An arginine on one of the target's strands offers a binder both a positive charge and a long side chain to lean against. Around it lie more arginines and a hydrophobic patch running from a loop onto a helix. The target is an NlpC/P60 domain-containing protein from Chromatiaceae, and the binder is an 85-residue helical minibinder. Every structure and outcome here is computed, and nothing has been measured.

Target sequence: MLMLVSGCSGVGSREDGGDAGRRADLVLAGLSLIGSPYVYGGESPREGFDCSGLTFYAHHRVGVSIPRTAKAQKKASRPIPIDRLRSGDMVFFKTAPGVYHVGLMVDRERFVHASSSRSRVRLARLNTPYWRAHYLGAGTYLN

Starting binder: MTERVKELVREQFKELAKNYSDEGQREAAEREARELRREGVSADELLEAVLEVAESYSDSIDNPDIVSRIYKFFVALYELLRRAQ

Co-folded model of the target and the binder:
């Protein structure tokens, strides 16, 4: 009698059944990129990341397609009120006229982002004078 | 318990900055996961400690490859601990 090697039956018939695990995986993908260099237009570990390239790549790692620019990422996301912000949500900023920035929340206080001023992917705290002053909103592509 | 976990994380940051190989890192992560399980440390407690310690250490390390390897270690450790919970 041939022994059957049973693999996973796969995910369920609906995408929302895996979103809790996908959210954790998204956060871990972002954390694993800390230390990567900031590179304008970058969207891969090999070349480095800009702010929206980081979030673009991390979402791709978990099977979620999002727009490439920070402005488009905000526009297409499902809005999240700041008092319901949690790990895996995206936070958006307007740091100068026409200049948009994005990060990925890793807990209720901190986000990971590609920082041009620090020349690397790093952590930052949302509730600081600078980030509060530039806060534009939050959003998500997960359920 | 939180301060004890933070001290463990600080010591691992120092060790990984000095000595690194992919094979040794995986083995160390499995060993540390077993130890943290024995002490009753949750994956969430580990993550909190890592994020607090990492803010001070990751900015002081200029080599991005070293920083990346340190975070990859803690991601692996978190996964091992989370799956056991």
């Amino acid at each position: 009698m041939l022994m059957l090697v049973s693999g996973c039956s796969g995910v369920g018939s609906r995408e929302d059944g895996g979103d809790a695990g996908r959210r954790a995986d998204l956060v871990l993908a972002g954390l694993s990129l800390i230390g990567s260099p900031y590179v304008y237009g970058g969207e891969s570990p090999r070349e480095g990341f800009d702010c929206s390239g980081l979030t673009f790549y991390a979402h791709h790692r978990v099977g979620v397609s999002i727009p490439r620019t920070a402005k488009a990422q905000k526009k297409a996301s499902r809005p999240i009120p700041i008092d319901r912000l949690r790990s895996g949500d995206m936070v958006f900023f307007k740091t100068a006229p026409g200049v948009y920035h994005v990060g990925l929340m890793v807990d209720r206080e901190r986000f990971v982002h590609a920082s041009s001023s620090r020349s690397r992917v790093r952590l930052a705290r949302l509730n600081t004078p600078y980030w509060r002053a530039h806060y534009l909103g939050a959003g998500t592509y997960l359920n | 318990m939180t301060e004890r976990v933070k001290e463990l994380v600080r010591e691992q940051f120092k060790e990984l900055a000095k000595n690194y190989s992919d094979e040794g890192q995986r083995e160390a992560a499995e060993r540390e996961a077993r130890e943290l399980r024995r002490e009753g440390v949750s994956a969430d407690e580990l993550l909190e400690a890592v994020l607090e310690v990492a803010e001070s250490y990751s900015d002081s390390i200029d080599n991005p490859d070293i920083v990346s390897r340190i975070y990859k270690f803690f991601v692996a450790l978190y996964e091992l601990l989370r799956r056991a919970q």

That arginine is the target's Arg110, which faces the binder's helix 3, while the binder's helix 4 lies along target Asp25 to Ile34. Each step changes the running best, initially the starting binder.

## Step 1

Q: Would A17L+E52D be considered affinity-maturing?

A: No, predicted affinity stays flat. On the binder's helix 3, Asp52 keeps Glu52's salt bridge to target Arg110 despite being shorter, and binder Leu51 gains a backbone hydrogen bond to that arginine. Position 17, in helix 1, stays off the interface. Neither change is kept.

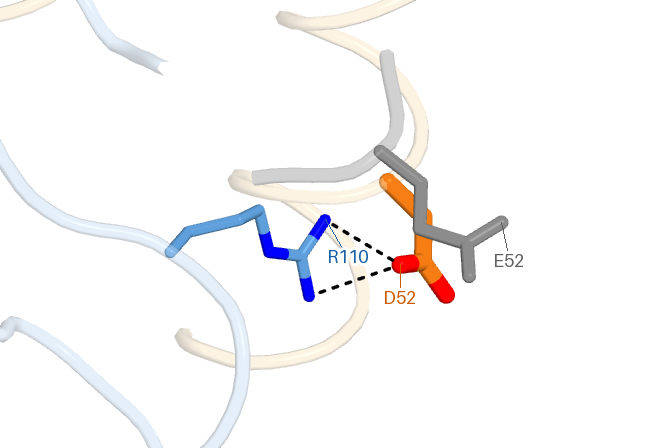
E52D beside target Arg110, with the old side chain gray, the new one orange and target residues blue. These views use one predicted model apiece and draw its polar contacts as dashes; the description keeps to bonds found in a majority of the models.

## Step 2

Q: Does D59Y+D62Y+R82L make this a better binder?

A: No, it is predicted to be a far worse one, with no reliable placement on the target. Binder Asp59 pairs with target Arg118 and Arg122, and binder Arg82 with target Asp25. Uncharged replacements cannot form these salt bridges, which may explain the loss. Binder Asp62, in a loop, only grazes target Arg120.

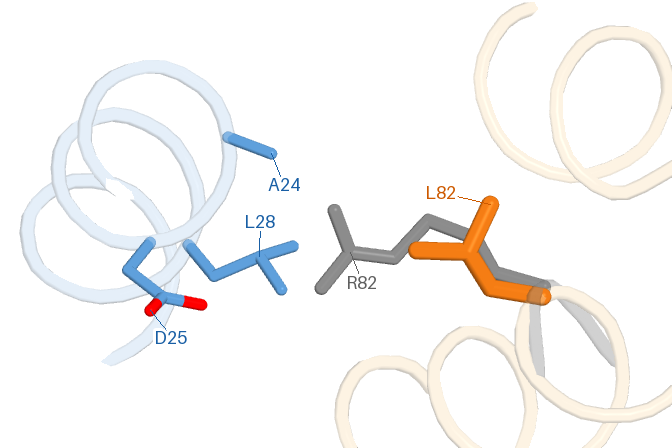
R82L laid onto the earlier pose, with target Ala24, Asp25 and Leu28.

## Step 3

Q: Is L51E+Y78F+R82K an improvement or a regression over the running best?

A: A large predicted regression, leaving the pose uncertain. Binder Leu51 nestles among target Val106, Asp107, Arg110 and Leu123, where a glutamate would probably bury a charge near another acid. Y78F, facing target Leu28, and R82K, facing target Asp25, look milder, but are not tested separately.

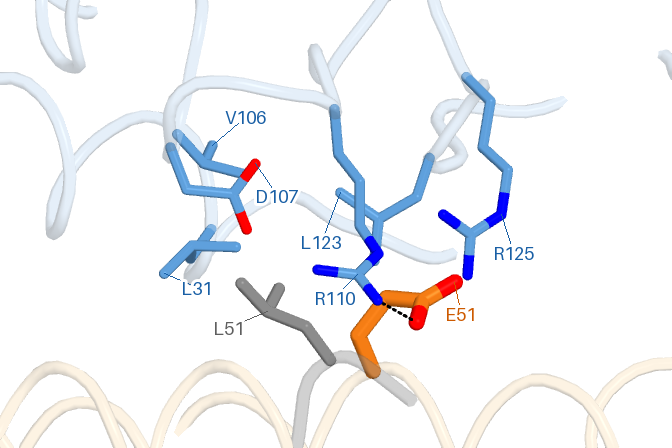
L51E among target Leu31, Val106, Asp107, Arg110, Leu123 and Arg125.

## Step 4

Q: How does L47Q+D62Q look for binding?

A: Poor; predicted binding deteriorates and no dependable pose emerges. Binder Leu47 only brushes target Leu31 and Val106, as Asp62 does target Arg120. Such light contacts hardly explain the result, though a polar glutamine may suit that hydrophobic edge badly.

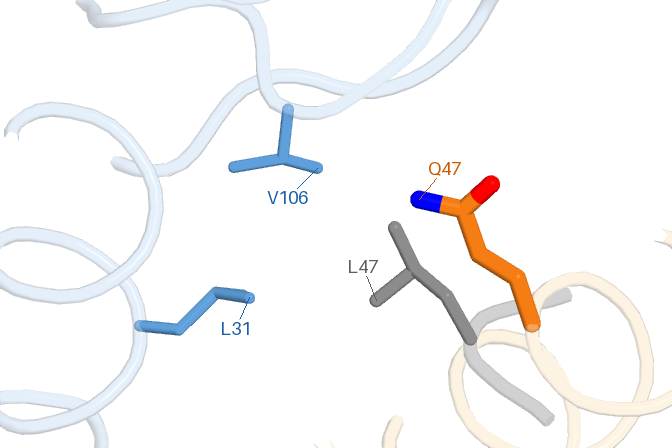
L47Q near target Leu31 and Val106.

## Step 5

Q: Is D59N+S68N+Y71R better, worse or the same for binding?

A: Far worse by prediction, and the binder cannot be placed with confidence. Its Tyr71 rests against target Ile34, so arginine there trades an aromatic face for a charge on hydrophobic surface. D59N also removes the charge paired with target Arg118 and Arg122. Binder Ser68 just skims target Ser32 and Ile34.

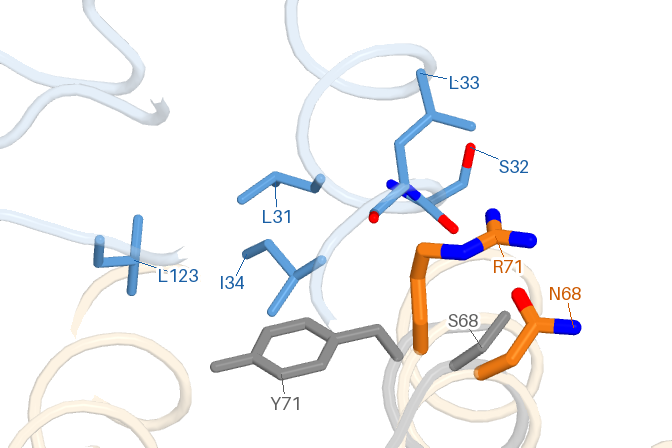
Y71R and S68N laid onto the earlier pose, with target Leu31, Ser32, Ile34 and Leu123.

## Step 6

Q: Would R26K+E55G count as affinity-maturing?

A: No, it erodes predicted affinity and leaves the pose in doubt. Binder Arg26 has no lasting target contact, whereas Glu55 forms salt bridges with target Arg110 and Arg125. Glycine is the likelier cause, since it removes that charge and tends to loosen a helix.

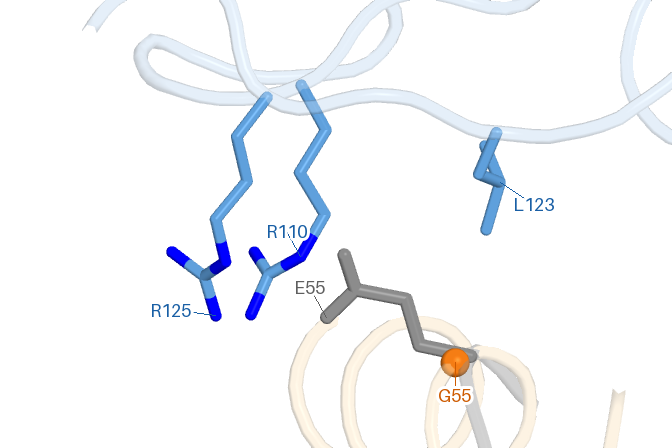
E55G laid onto the earlier pose, with target Arg110, Leu123 and Arg125.

## Step 7

Q: Does S58L+E79D+R82H make this a better binder?

A: No, a worse one in the model, without a trustworthy pose. Histidine is shorter than binder Arg82 and mostly neutral, so probably pairs poorly with target Asp25. E79D keeps a negative charge near that same acid. Binder Ser58 hydrogen-bonds to target Arg120 through the backbone, so leucine's effect is unclear.

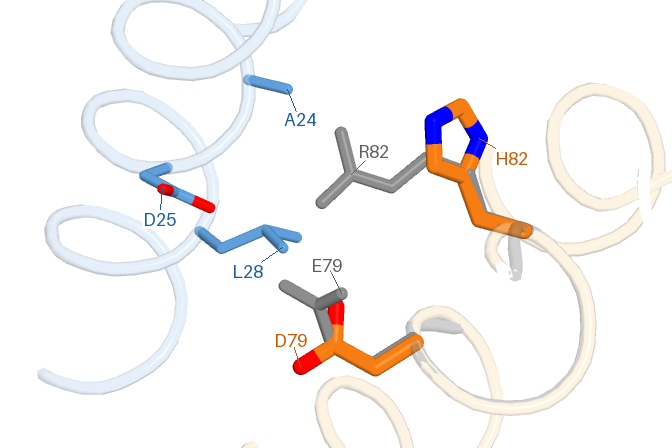
R82H and E79D laid onto the earlier pose, with target Ala24, Asp25 and Leu28.

## Step 8

Q: Is E52P+E55D+V67A an improvement or a regression?

A: A predicted regression, with no settled binding position. Proline removes binder Glu52's salt bridge to target Arg110 and may kink helix 3. Alanine offers target Ile34 less surface than binder Val67 does, while Asp55 at least keeps its charge.

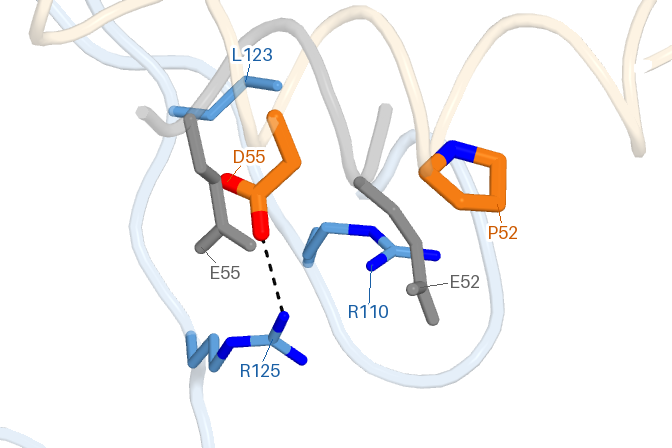
E55D and E52P with target Arg110, Leu123 and Arg125.

## Step 9

Q: How does L51W+E52D+V67L look for binding?

A: Very poor; predicted binding deteriorates sharply and the pose is unreliable. E52D is tolerated in step 1, which points to the other changes. Tryptophan may be too bulky for binder Leu51's niche by target Val106 and Leu123, and Leu67 may fit target Ile34 differently from valine.

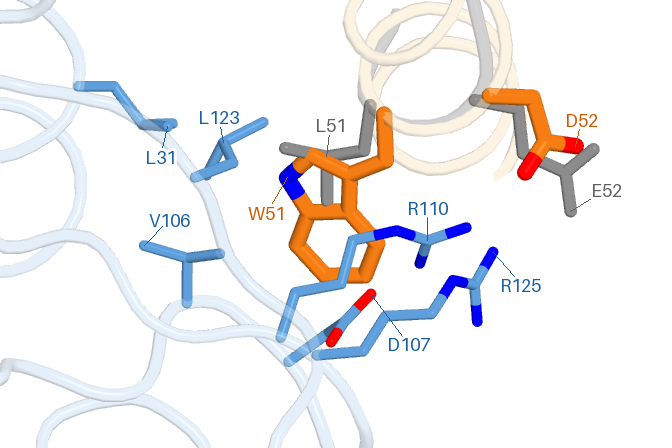
L51W and E52D laid onto the earlier pose, with target Val106, Asp107, Arg110 and Leu123.

## Step 10

Q: Is E55D+D62N+E79D better, worse or the same for binding?

A: About the same, as predicted binding goes. Binder Asp55 still reaches target Arg110 and Arg125, suggesting that charge matters more than length here. Binder Asn62 loses a faint touch on target Arg120, and Asp79 leaves target Leu28 but still sits near the like charge of target Asp25. Binder Leu51 gains a backbone hydrogen bond to target Arg110. The starting design remains the running best.

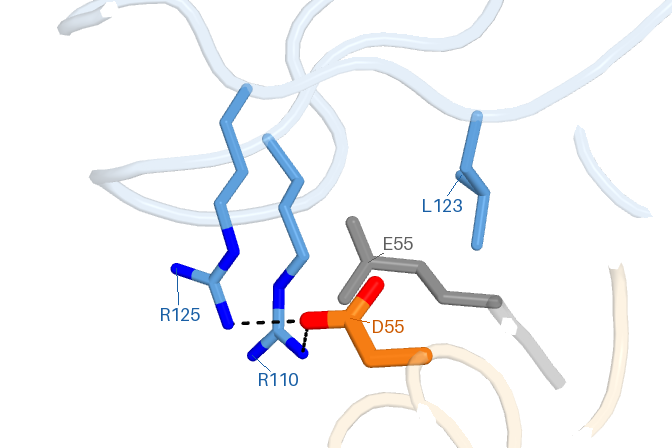
E55D with target Arg110, Leu123 and Arg125.

## Step 11

Q: Would E32S+A43L+Y71F be considered affinity-maturing?

A: Yes, it matures predicted affinity, and all three changes carry forward. Binder Phe71 lies against target Ile34 as tyrosine does, and shedding the hydroxyl may suit this hydrophobic patch. Binder positions 32 and 43 stay clear of the target but could affect the fold, so the credit cannot be assigned.

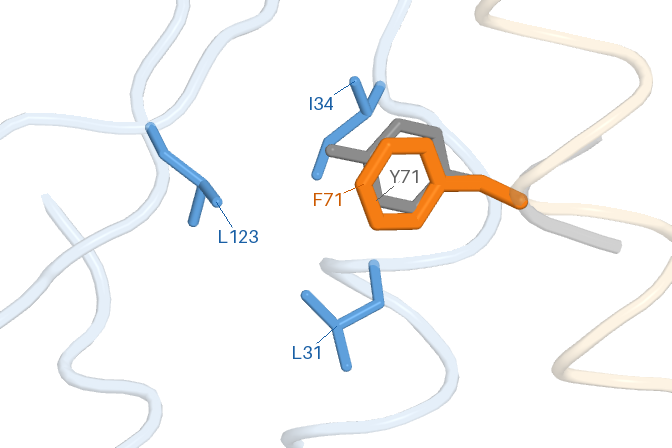
Y71F with target Leu31, Ile34 and Leu123.

## Step 12

Q: Does R37A+E52D make this a better binder?

A: Yes, the model says it does, and both changes are kept. In the running best, binder Glu52 only grazes target Arg110, and Asp52 restores the salt bridge. That may be why this change accompanies a gain here but not in step 1. R37A, off the interface in helix 2, may also contribute.

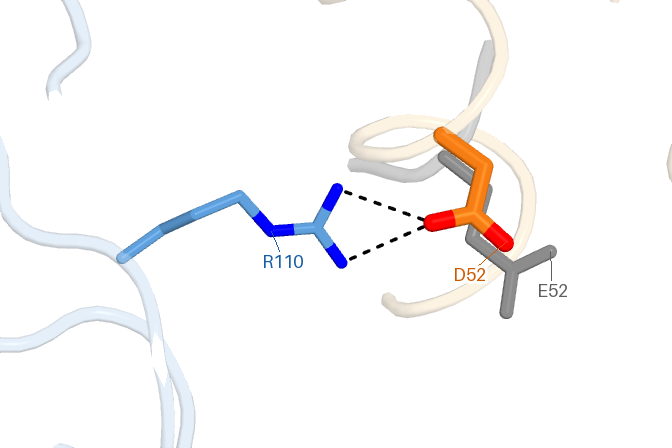
E52D beside target Arg110.

## Step 13

Q: Is Q25E+S60K+A76L an improvement or a regression?

A: Neither; it is predicted to perform on par. These binder positions, in helices 2, 3 and 4, make no lasting target contact before or after, which fits the outcome. None is kept.

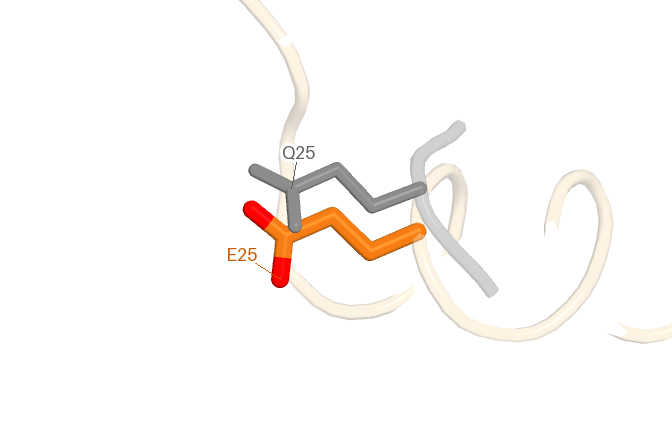
Q25E, with no target residue near enough to draw.

## Step 14

Q: How does D52F+E55Q+R82H look for binding?

A: Very poor; predicted binding falls steeply and no credible pose remains. The binder gives up the acids that engage target Arg110 and Arg125, along with the arginine that engages target Asp25. Losing charge pairing at both ends of the site is the probable cause.

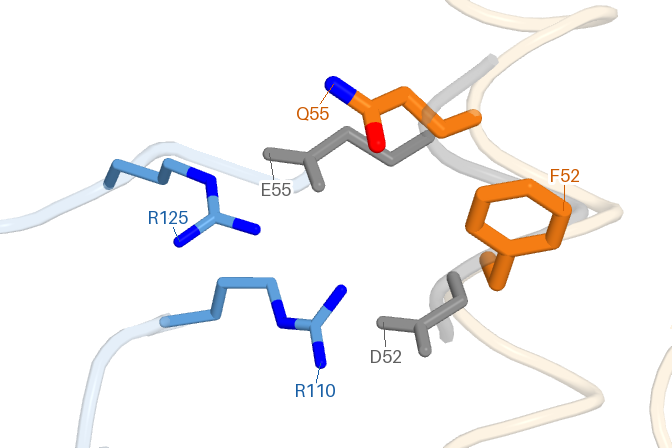
E55Q and D52F laid onto the earlier pose, with target Arg110 and Arg125.

## Step 15

Q: Is L51T+E55M better, worse or the same for binding?

A: Far worse in the model, and the binder shifts. Its smaller Thr51 touches target Leu31 and Val106 and hydrogen-bonds to Arg110, but lets go of Asp107 and Leu123. Binder Met55 lies against target Arg110, Leu123 and Arg125 without salt bridges.

Binder Leu47 now meets target Val27 and Leu28, but binder Val75 leaves target Leu31 and Ser32, and binder Asp52 approaches the like charge of target Asp107. The new contacts apparently do not repay the losses.

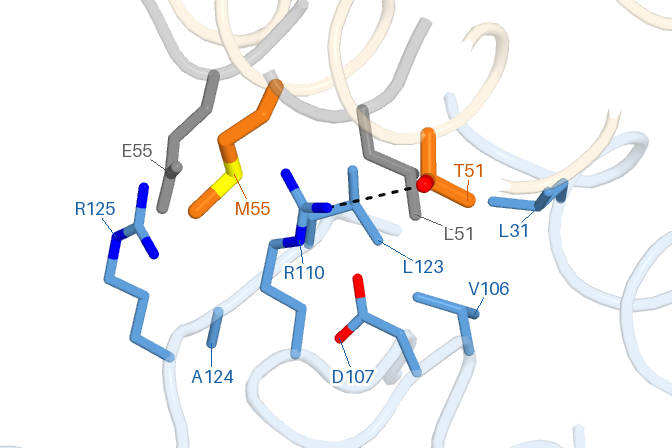
L51T and E55M with target Leu31, Val106, Arg110, Leu123 and Arg125.

## Step 16

Q: Would L51E+E55K+F71H count as affinity-maturing?

A: No, it severely erodes predicted affinity, and the placement becomes doubtful. Binder Lys55 would face target Arg110 and Arg125 with a repelling charge. Glu51 and His71 also put polar groups where the binder covers target Val106, Leu123 and Ile34. Any of these could hurt.

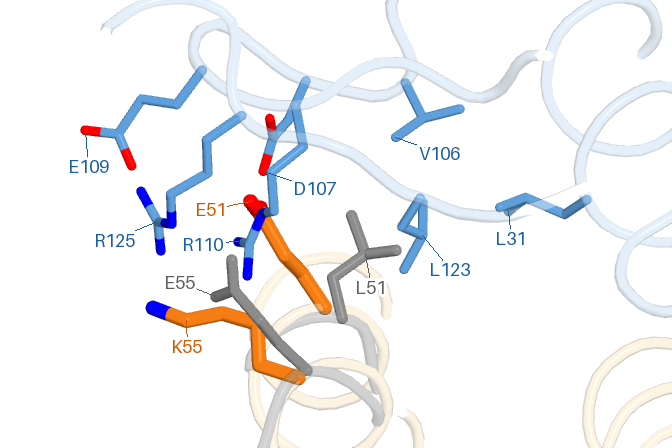
L51E and E55K laid onto the earlier pose, with target Val106, Asp107, Arg110 and Arg125.

## Step 17

Q: Does L51Y+E55P+Y78Q make this a better binder?

A: No, a far worse one by prediction, with no convincing pose. Tyrosine may crowd binder Leu51's niche, and proline removes Glu55's salt bridges while probably distorting helix 3. Glutamine takes away the ring that binder Tyr78 sets against target Leu28.

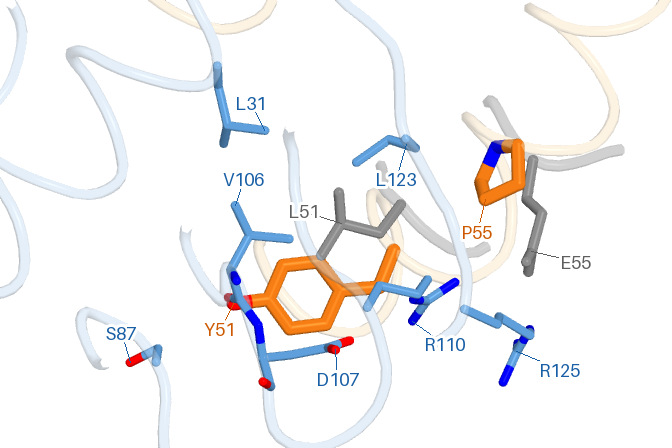
L51Y and E55P laid onto the earlier pose, with target Val106, Arg110, Leu123 and Arg125.

## Step 18

Q: Is M1P+N63D+A84L an improvement or a regression?

A: A predicted improvement, and all three changes carry forward. They lie at the binder's N-terminus, in the loop before helix 4 and near that helix's end. None touches the target steadily before or after, so contacts do not explain the gain.

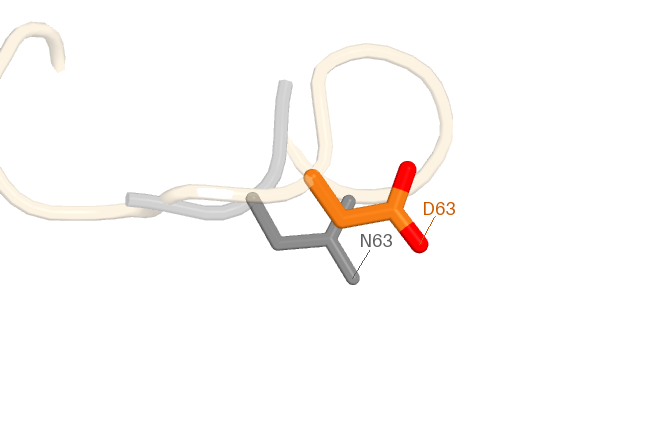
N63D, with no target residue close enough to show.

## Step 19

Q: How does E27R+V67I+E79K look for binding?

A: Promising: predicted binding improves, and all three changes are kept. Binder Lys79 still rests on target Leu28, and its positive charge may suit the neighborhood of target Asp25. Binder Ile67 only skims target Ile34 and Arg120, loosening valine's contact with Ile34, while Arg27 stays off the interface.

Elsewhere, binder Asp62 gains a backbone hydrogen bond to target Arg120, Pro64 meets target Gly35, and Phe71 reaches target Leu31. No single change can be credited.

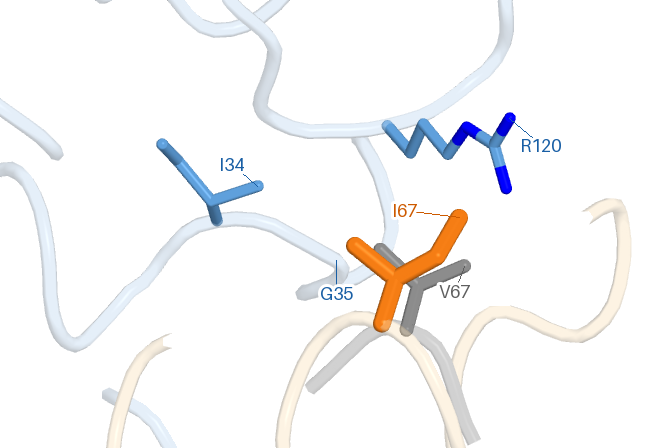
V67I with target Ile34, Gly35 and Arg120.

## The resulting design

The overall best combines the changes from steps 11, 12, 18 and 19. It is predicted to bind far better than the start, with a confidently modelled interface.

Final binder: PTERVKELVREQFKELAKNYSDEGQRRAAERSARELAREGVSLDELLEAVLDVAESYSDSIDDPDIISRIFKFFVALYKLLRRLQ

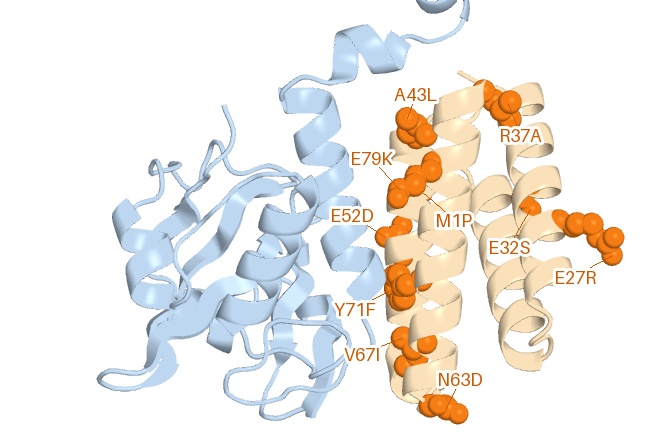
The final complex, with the target pale blue, the binder pale orange and side chains that differ from the start as orange spheres.

## What this target wants

On the binder's helix 3, the predictions favor leucine at 51, seated among target Val106, Asp107, Arg110 and Leu123. Beside it they favor acids: aspartate at 52 for target Arg110, and glutamate at 55 for target Arg110 and Arg125, with aspartate tolerated there.

On helix 4, they favor hydrophobic cover from Phe71, Val75 and Tyr78 over target Leu28, Leu31 and Ile34, with Lys79 also against target Leu28 and Arg82 paired with target Asp25. Hydrogen bonds from binder Asp62 to target Arg120 and from binder Lys72 to the backbone of target Ser32, plus binder Pro64 against target Gly35, complete the interface.

The predictions disfavor variants with charged, small polar or aromatic residues at binder position 51, no acid at 55, arginine or histidine at 71, a replacement for Arg82, or proline within helix 3. Because the changes always come in groups, these preferences are inferences from patterns across the steps.